Client: The target is a winged helix-turn-helix transcriptional regulator: MICNSYKSFFKILADDCKLNVINILSKGPLTVSELCKKLSCEQSRISHCLQALKKFGFVASQVKGKHRIYSLEPKIMVPLLKLIDEHVEKYHRNLCQCNGVRWRKMK

The starting design is this minibinder: SMILDIWAALREVMDEVATSPRQQAIRARYDKEIEAYVAKFRASSSPEERRRISAKLLRLMILQSKEVGKNN

Predicted complex (target, then binder):
């Protein structure tokens, strides 16, 4: 049986919206409105991306006042970001434009 | 082998997401190169060579996914 983590990883890479949302959320939690503004993207598209990412366990949400806050789920995303960072580090290229977590500094 | 299991997962994802003619053309170009390296991987008996081929395969699979996923 094929590992769902591998499939989920490639699905994220194969979808600009999901990849961009993950990259932005790696910098901290945000609302849908903030994501739409930062990504210059329609709210319906961002909401669809967030629902898919939440269904697969890559993001979580919490209601805070009148707003829903989205954040990365660290149990799932830390291994995926580490794989991407190892690839970039090995070839010393700008293959990932994320200013997010560097795996060497996470103990 | 882990790299072949990863490739199987990639193929399932590509079957699902590469639906437009543009995406299918991108997929086909990468499939050709990936399959050539898979053949080299299967023919190699050297653990060091297998590691190098696996690294190249992983790079190609990552690039295929990102290129297929780019907005039209």
């Amino acid at each position: 049986m094929i590992c769902n983590s591998y499939k989920s990883f490639f699905k994220i890479l194969a979808d600009d919206c999901k990849l961009n949302v993950i990259n932005i959320l790696s910098k901290g939690p945000l609302t849908v409105s903030e994501l739409c503004k930062k990504l210059s993207c329609e709210q319906s598209r961002i909401s669809h991306c967030l629902q898919a990412l939440k269904k697969f366990g890559f993001v979580a949400s919490q209601v805070k006042g009148k707003h829903r806050i989205y954040s990365l789920e660290p149990k799932i995303m830390v291994p995926l970001l580490k794989l991407i960072d190892e690839h970039v580090e090995k070839y010393h290229r700008n293959l990932c434009q994320c200013n997010g977590v560097r795996w060497r500094k996470m103990k | 082998s882990m790299i072949l299991d990863i490739w199987a997962a990639l193929r399932e994802v590509m079957d699902e997401v590469a639906t437009s003619p543009r995406q299918q053309a991108i997929r086909a170009r990468y499939d050709k190169e990936i399959e050539a390296y898979v053949a080299k991987f299967r023919a190699s008996s050297s653990p060091e060579e297998r590691r190098r081929i696996s690294a190249k395969l992983l790079r190609l699979m990552i690039l295929q996914s990102k290129e297929v996923g780019k907005n039209n």

Consultant: All structures and effects on binding here are predictions, presumably reasonable but not measured.

Client: Binder Met61 rests against target Phe10. Does Met61Trp weaken binding?

Consultant: Yes, it is predicted to, so the starting design remains the parent. No reliable pose emerges, leaving new contacts unknown, but tryptophan may be too bulky and rigid here.

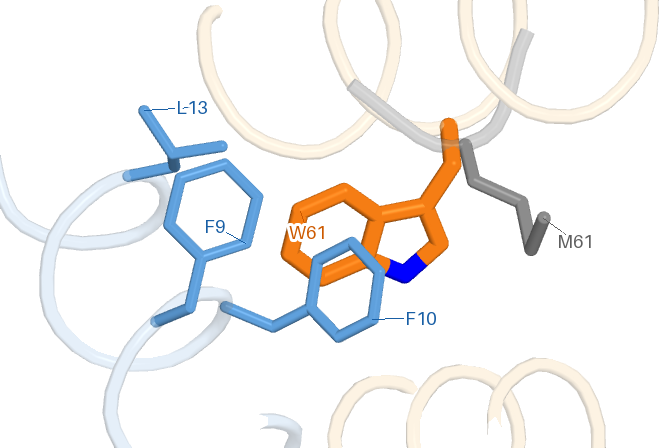
Met61Trp beside target Phe9, Phe10 and Leu13, with the old side chain gray, the new orange and target residues blue. The close-ups each come from a single predicted structure, whose polar contacts are dashed; the description keeps to bonds found in a majority of the models.

Client: Binder Gly69 grazes target Ala14, Asp15 and Asp16. Is Gly69Arg enhancing, neutral or detrimental?

Consultant: Detrimental to predicted affinity, with an uncertain pose. The aspartates could attract arginine, but there may be too little room for it.

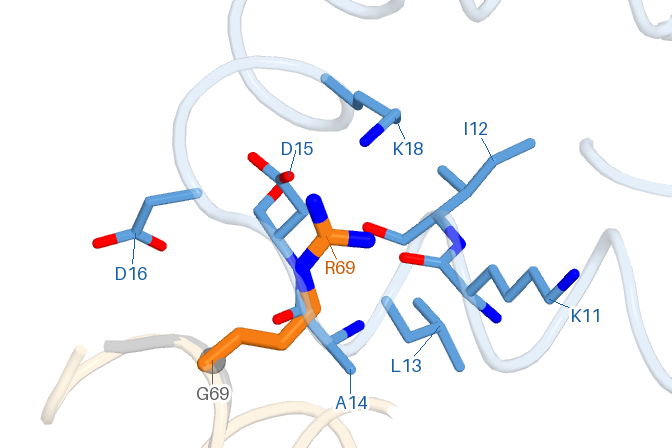
Gly69Arg near target Ala14, Asp15 and Asp16.

Client: Binder Ser65 touches target Leu13, binder Val68 has no steady partner, and binder Asn71 makes a backbone hydrogen bond to target Asp16. Sort Ser65Leu+Val68Leu+Asn71Asp: stronger binder, weaker binder or no change?

Consultant: A weaker binder is expected, and its contacts are unresolved. Leucine may overfill position 65, or the new aspartate may repel target Asp16.

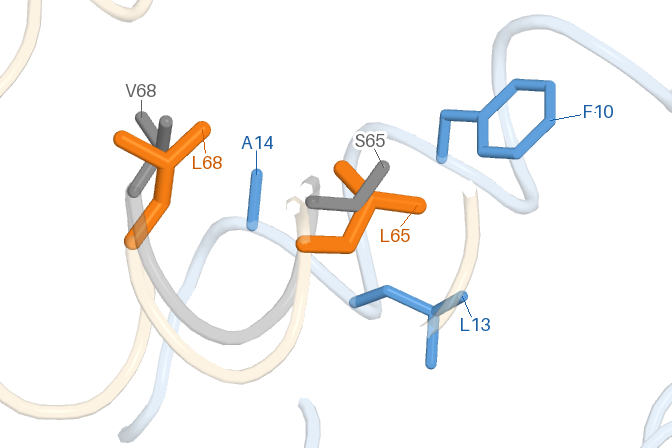
Ser65Leu+Val68Leu near target Phe10, Leu13 and Ala14.

Client: Binder Leu10 meets target Phe10, binder Glu16 forms a salt bridge with target Lys11, and binder Arg59 lies against target His87, near Lys90. Does Leu10Phe+Glu16Lys+Arg59Asp weaken binding?

Consultant: Yes, in the prediction, which gives no dependable pose. Placing lysine opposite target Lys11 may cost more than removing the like charge near Lys90 gains, though neither effect is isolated.

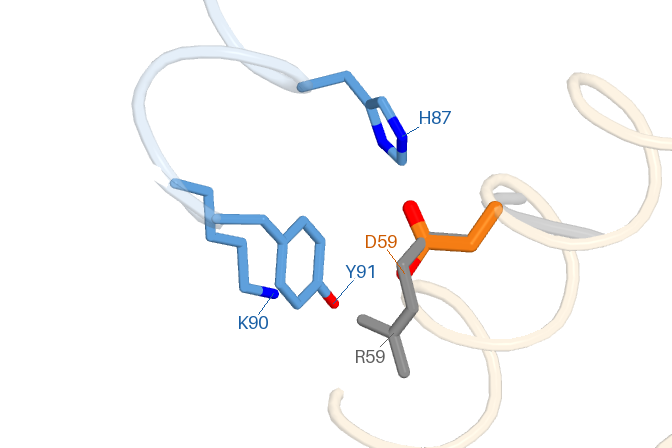
Arg59Asp beside target His87, Lys90 and Tyr91.

Client: Classify Ile6Trp+Ala55Gln+Ser65Phe. In the binder, Ile6 contacts target Tyr6 and Phe10, Ala55 has no consistent contact, and Ser65 meets target Leu13.

Consultant: Detrimental to modelled binding. The placement is uncertain, but two large aromatic side chains could hold the binder's helices away from the target.

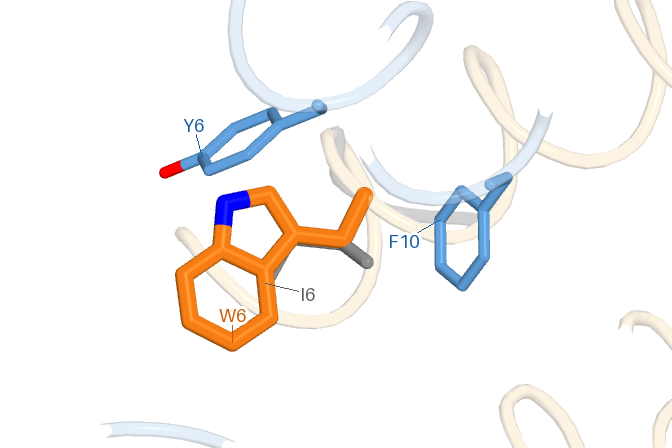
Ile6Trp beside target Tyr6 and Phe10.

Client: Which bin does Ile6Met fall into, at that same spot against target Tyr6 and Phe10?

Consultant: Stronger binder, as predicted, and it becomes the parent. Met6 keeps both aromatic partners, and its flexible, unbranched chain may fit them better. Binder Asp5 now reaches target Tyr6, binder Lys66 moves from target Leu13 to Leu19, and binder Asn71 loses its hydrogen bond to target Asp16.

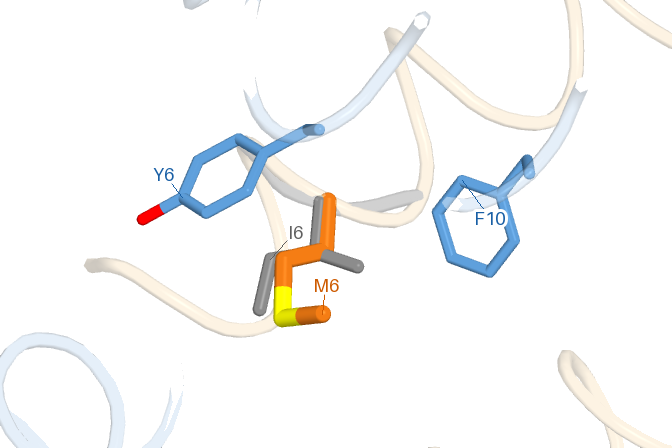
Ile6Met beside target Tyr6 and Phe10.

Client: Does Leu10Lys+Glu16Tyr+Gly69His weaken binding? The parent's Leu10 touches target Phe10, its Glu16 pairs with target Lys11, and its Gly69 skims target Ala14 and Asp16.

Consultant: Yes, predicted binding falls sharply, with no trustworthy pose. The variant puts a charge by an aromatic patch, removes a salt bridge and adds bulk at 69, any of which could contribute.

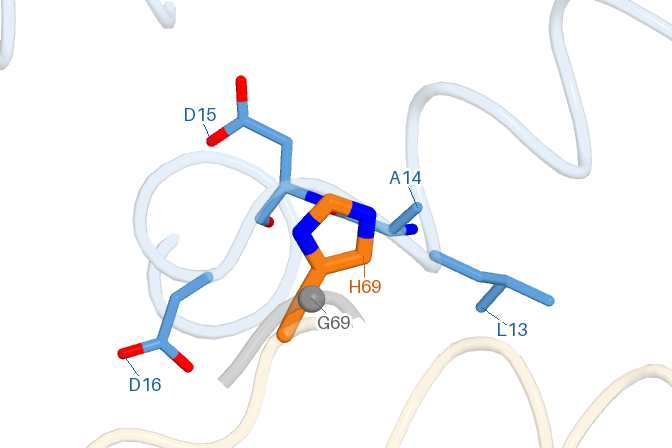
Gly69His near target Leu13, Ala14, Asp15 and Asp16.

Client: How would you classify Leu10Phe+Gly69Ala+Asn72Gln? Binder Leu10 and Gly69 have those same neighbors, while Asn72, at the binder's tail, has no regular partner.

Consultant: Detrimental to computed affinity. The contacts are unclear. Phenylalanine may crowd target Phe10, or even a methyl group may be too much at 69.

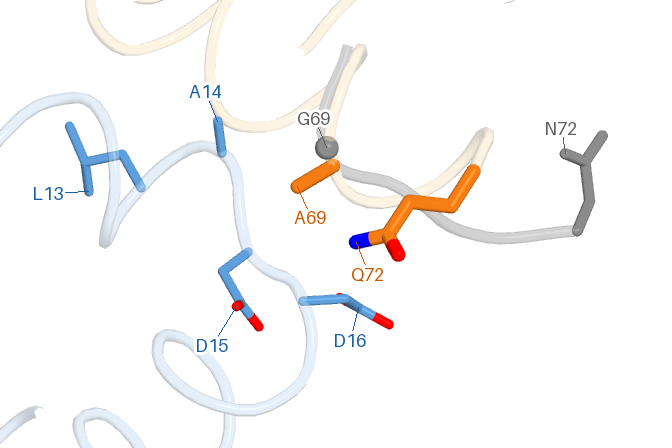
Gly69Ala+Asn72Gln near target Ala14, Asp15 and Asp16.

Client: Sort Ala9Ser+Met61Leu+Lys66Gln. Binder Ala9 nestles against target Tyr6 and Lys7, binder Met61 against target Phe10, and binder Lys66 against target Leu19.

Consultant: A much weaker binder is predicted, without a settled pose. Serine's hydroxyl may suit a snug nonpolar contact poorly, and branched leucine may not reproduce methionine's fit.

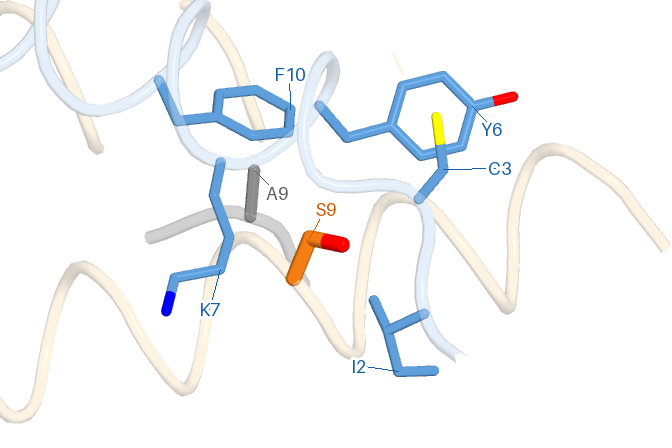
Ala9Ser beside target Tyr6, Lys7 and Phe10.

Client: Does Ile3Leu+Leu10Ile+Ile62Met weaken binding? Binder Ile3 makes no lasting contact, binder Leu10 meets target Phe10, and binder Ile62 sits on target Phe9 and Leu13.

Consultant: Yes, it is expected to, and there are no reliable contacts to explain it. All three mutations stay hydrophobic, so side-chain shape may matter.

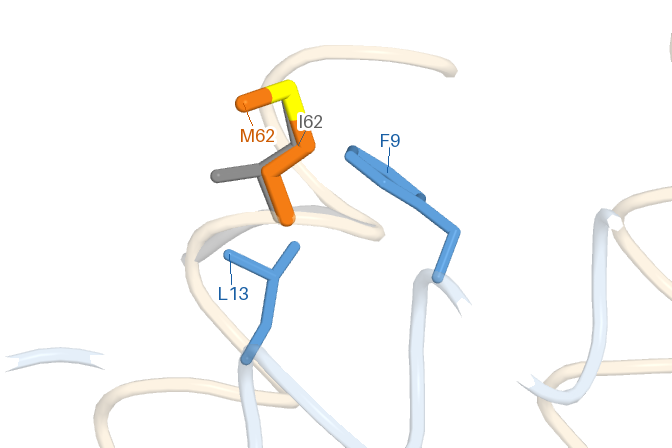
Ile62Met beside target Phe9 and Leu13.

Client: Is Ser65Tyr alone, replacing the serine against target Leu13, enhancing, neutral or detrimental?

Consultant: Strongly detrimental in the prediction, with no clear pose. Together with the variants carrying leucine or phenylalanine here, this suggests that position 65 has room only for something small.

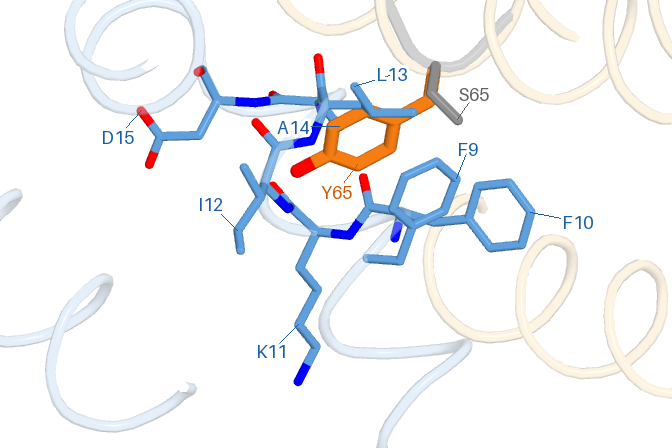
Ser65Tyr among target Phe9, Phe10, Leu13 and Ala14.

Client: Where does Met2Glu+Ala9Arg+Glu16Arg belong? Binder Met2 touches target Leu83, binder Ala9 meets target Tyr6 and Lys7, and binder Glu16 pairs with target Lys11.

Consultant: Among the much weaker predicted binders. Its placement is unresolved, but the arginines would face target Lys7 and Lys11, probably bringing repulsion as well as crowding. Glutamate is also a poor partner for a leucine.

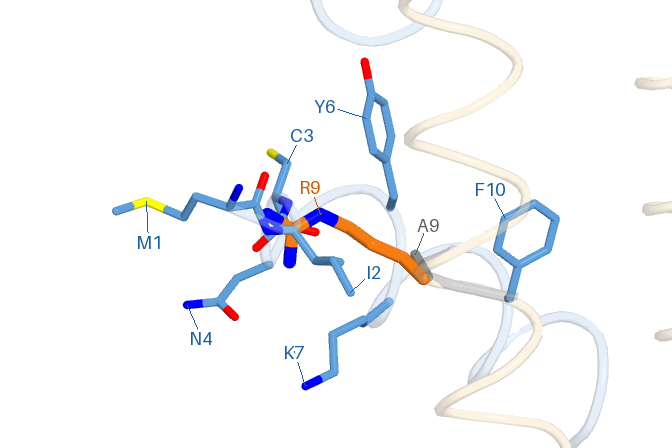
Ala9Arg near target Ile2, Tyr6, Lys7 and Phe10.

Client: Does Glu16Asp+Arg51Phe+Met61Gln weaken binding? Binder Glu16 bridges to target Lys11, binder Arg51 has no stable contact, and binder Met61 leans on target Phe10.

Consultant: Yes, modelled binding drops and the pose is doubtful. Aspartate keeps the charge but may fall short of the lysine, while glutamine offers the aromatic ring a more polar neighbor.

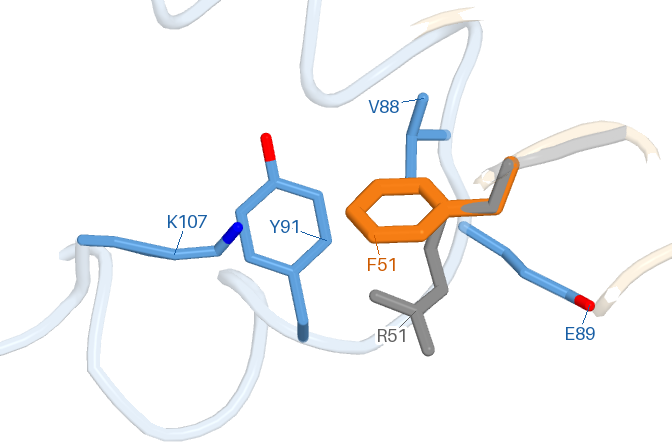
Arg51Phe near target Val88, Glu89, Tyr91 and Lys107.

Client: Binder Val13 fits against target Lys7, Phe10 and Lys11. Classify Val13Gly.

Consultant: Detrimental to predicted affinity, with no firm placement. Glycine removes the side chain that touches all three, and may also loosen the binder's first helix.

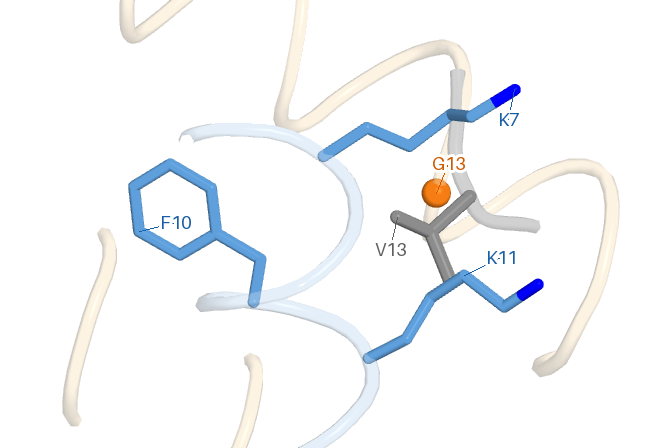
Val13Gly beside target Lys7, Phe10 and Lys11.

Client: Sort Leu10Asn+Ser54Ala+Lys66Val. Binder Leu10 contacts target Phe10, binder Ser54 brushes target His87, and binder Lys66 rests on target Leu19.

Consultant: Stronger binder, by prediction, so these mutations join Met6 in the parent. The pose shifts. Asn10 still touches target Phe10, Ala54 has no steady partner, and Val66 settles against target Leu13 and Ile84. Binder Arg59 gains target Leu83, and binder Ile62 gains target Leu80 and Leu83. A compact nonpolar valine plausibly suits this hydrophobic surface better than lysine, but no variant separates the three mutations.

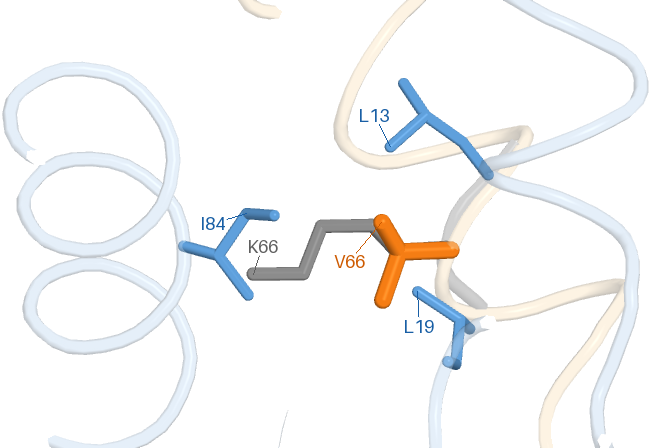
Lys66Val beside target Leu13, Leu19 and Ile84.

Client: Does Asp5Glu+Arg59Ala+Gly69Asn weaken binding? The parent's Asp5 meets target Tyr6, its Arg59 meets target Leu83, and its Gly69 lightly touches target Ala14 and Asp16.

Consultant: Yes, a large loss is predicted, and the new contacts are unknown. Alanine probably cannot reach Leu83 as arginine's long chain does, and asparagine may crowd position 69.

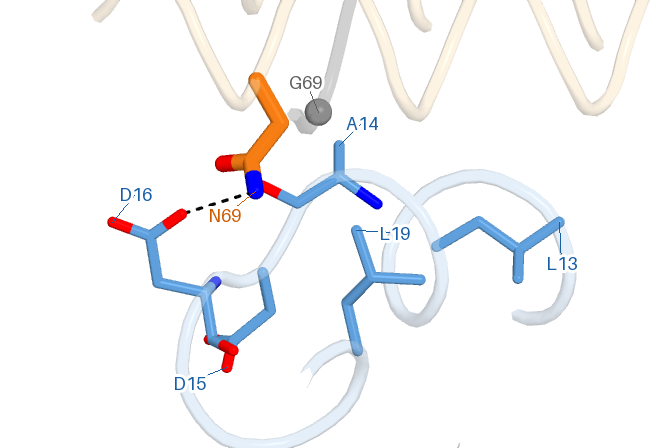
Gly69Asn near target Ala14, Asp15, Asp16 and Leu19.

Client: Binder Lys70 lies against target Trp103. Is Lys70Met enhancing, neutral or detrimental?

Consultant: Strongly enhancing for predicted affinity, and it is carried forward. Met70 keeps the contact with Trp103, while binder Asn72 now touches and hydrogen-bonds to target Asp16. Methionine offers similar reach without a charge, which likely suits the tryptophan ring.

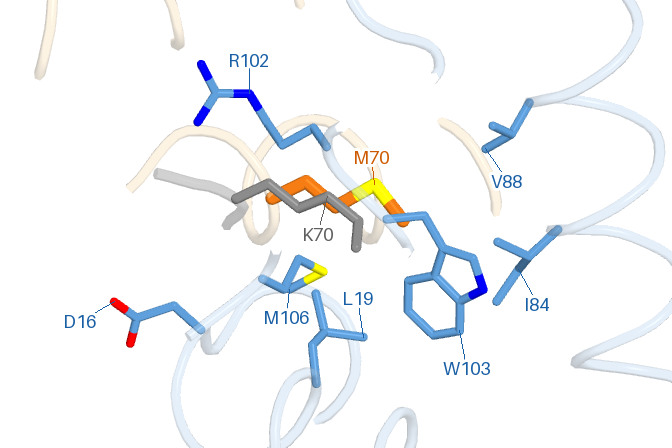
Lys70Met near target Trp103, Leu19, Ile84 and Val88.

Client: Which design ranks best overall?

Consultant: The one carrying Ile6Met+Leu10Asn+Ser54Ala+Lys66Val+Lys70Met, which has a confidently modelled interface and is predicted to bind far better than the start: SMILDMWAANREVMDEVATSPRQQAIRARYDKEIEAYVAKFRASSSPEERRRIAAKLLRLMILQSVEVGMNN

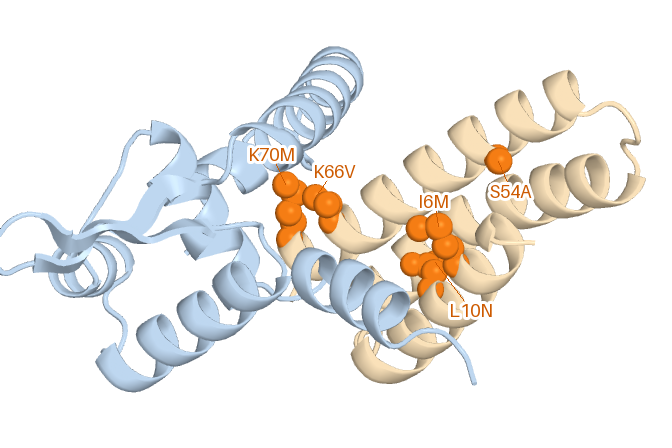
The final complex, with the target pale blue, the binder pale orange and side chains that differ from the start as orange spheres.

Client: What does this target want from a binder?

Consultant: The predictions favor close, largely nonpolar packing from two helices. On the binder's first helix, flexible Met6, small Ala9 and compact Val13 cover the patch around target Tyr6 and Phe10, and position 10 accepts asparagine. Glutamates at 12 and 16 pair with target Lys7 and Lys11.

On the third helix, they favor medium-sized hydrophobic side chains: Met61 on target Phe10, Ile62 and Val66 across the surface formed by target Phe9, Leu13, Leu80, Leu83 and Ile84, and Met70 on target Trp103. Binder Arg59 also rests on target Leu83, and hydrogen bonds link binder Tyr30 and Glu67 to target His87, and binder Asn72 to target Asp16.

They disfavor enlarging binder Ser65 or Gly69, putting tryptophan at 61, or stripping the side chain from 13. Positive charges facing target Lys7 and Lys11 also look unfavorable, although that evidence comes only from variants with several mutations.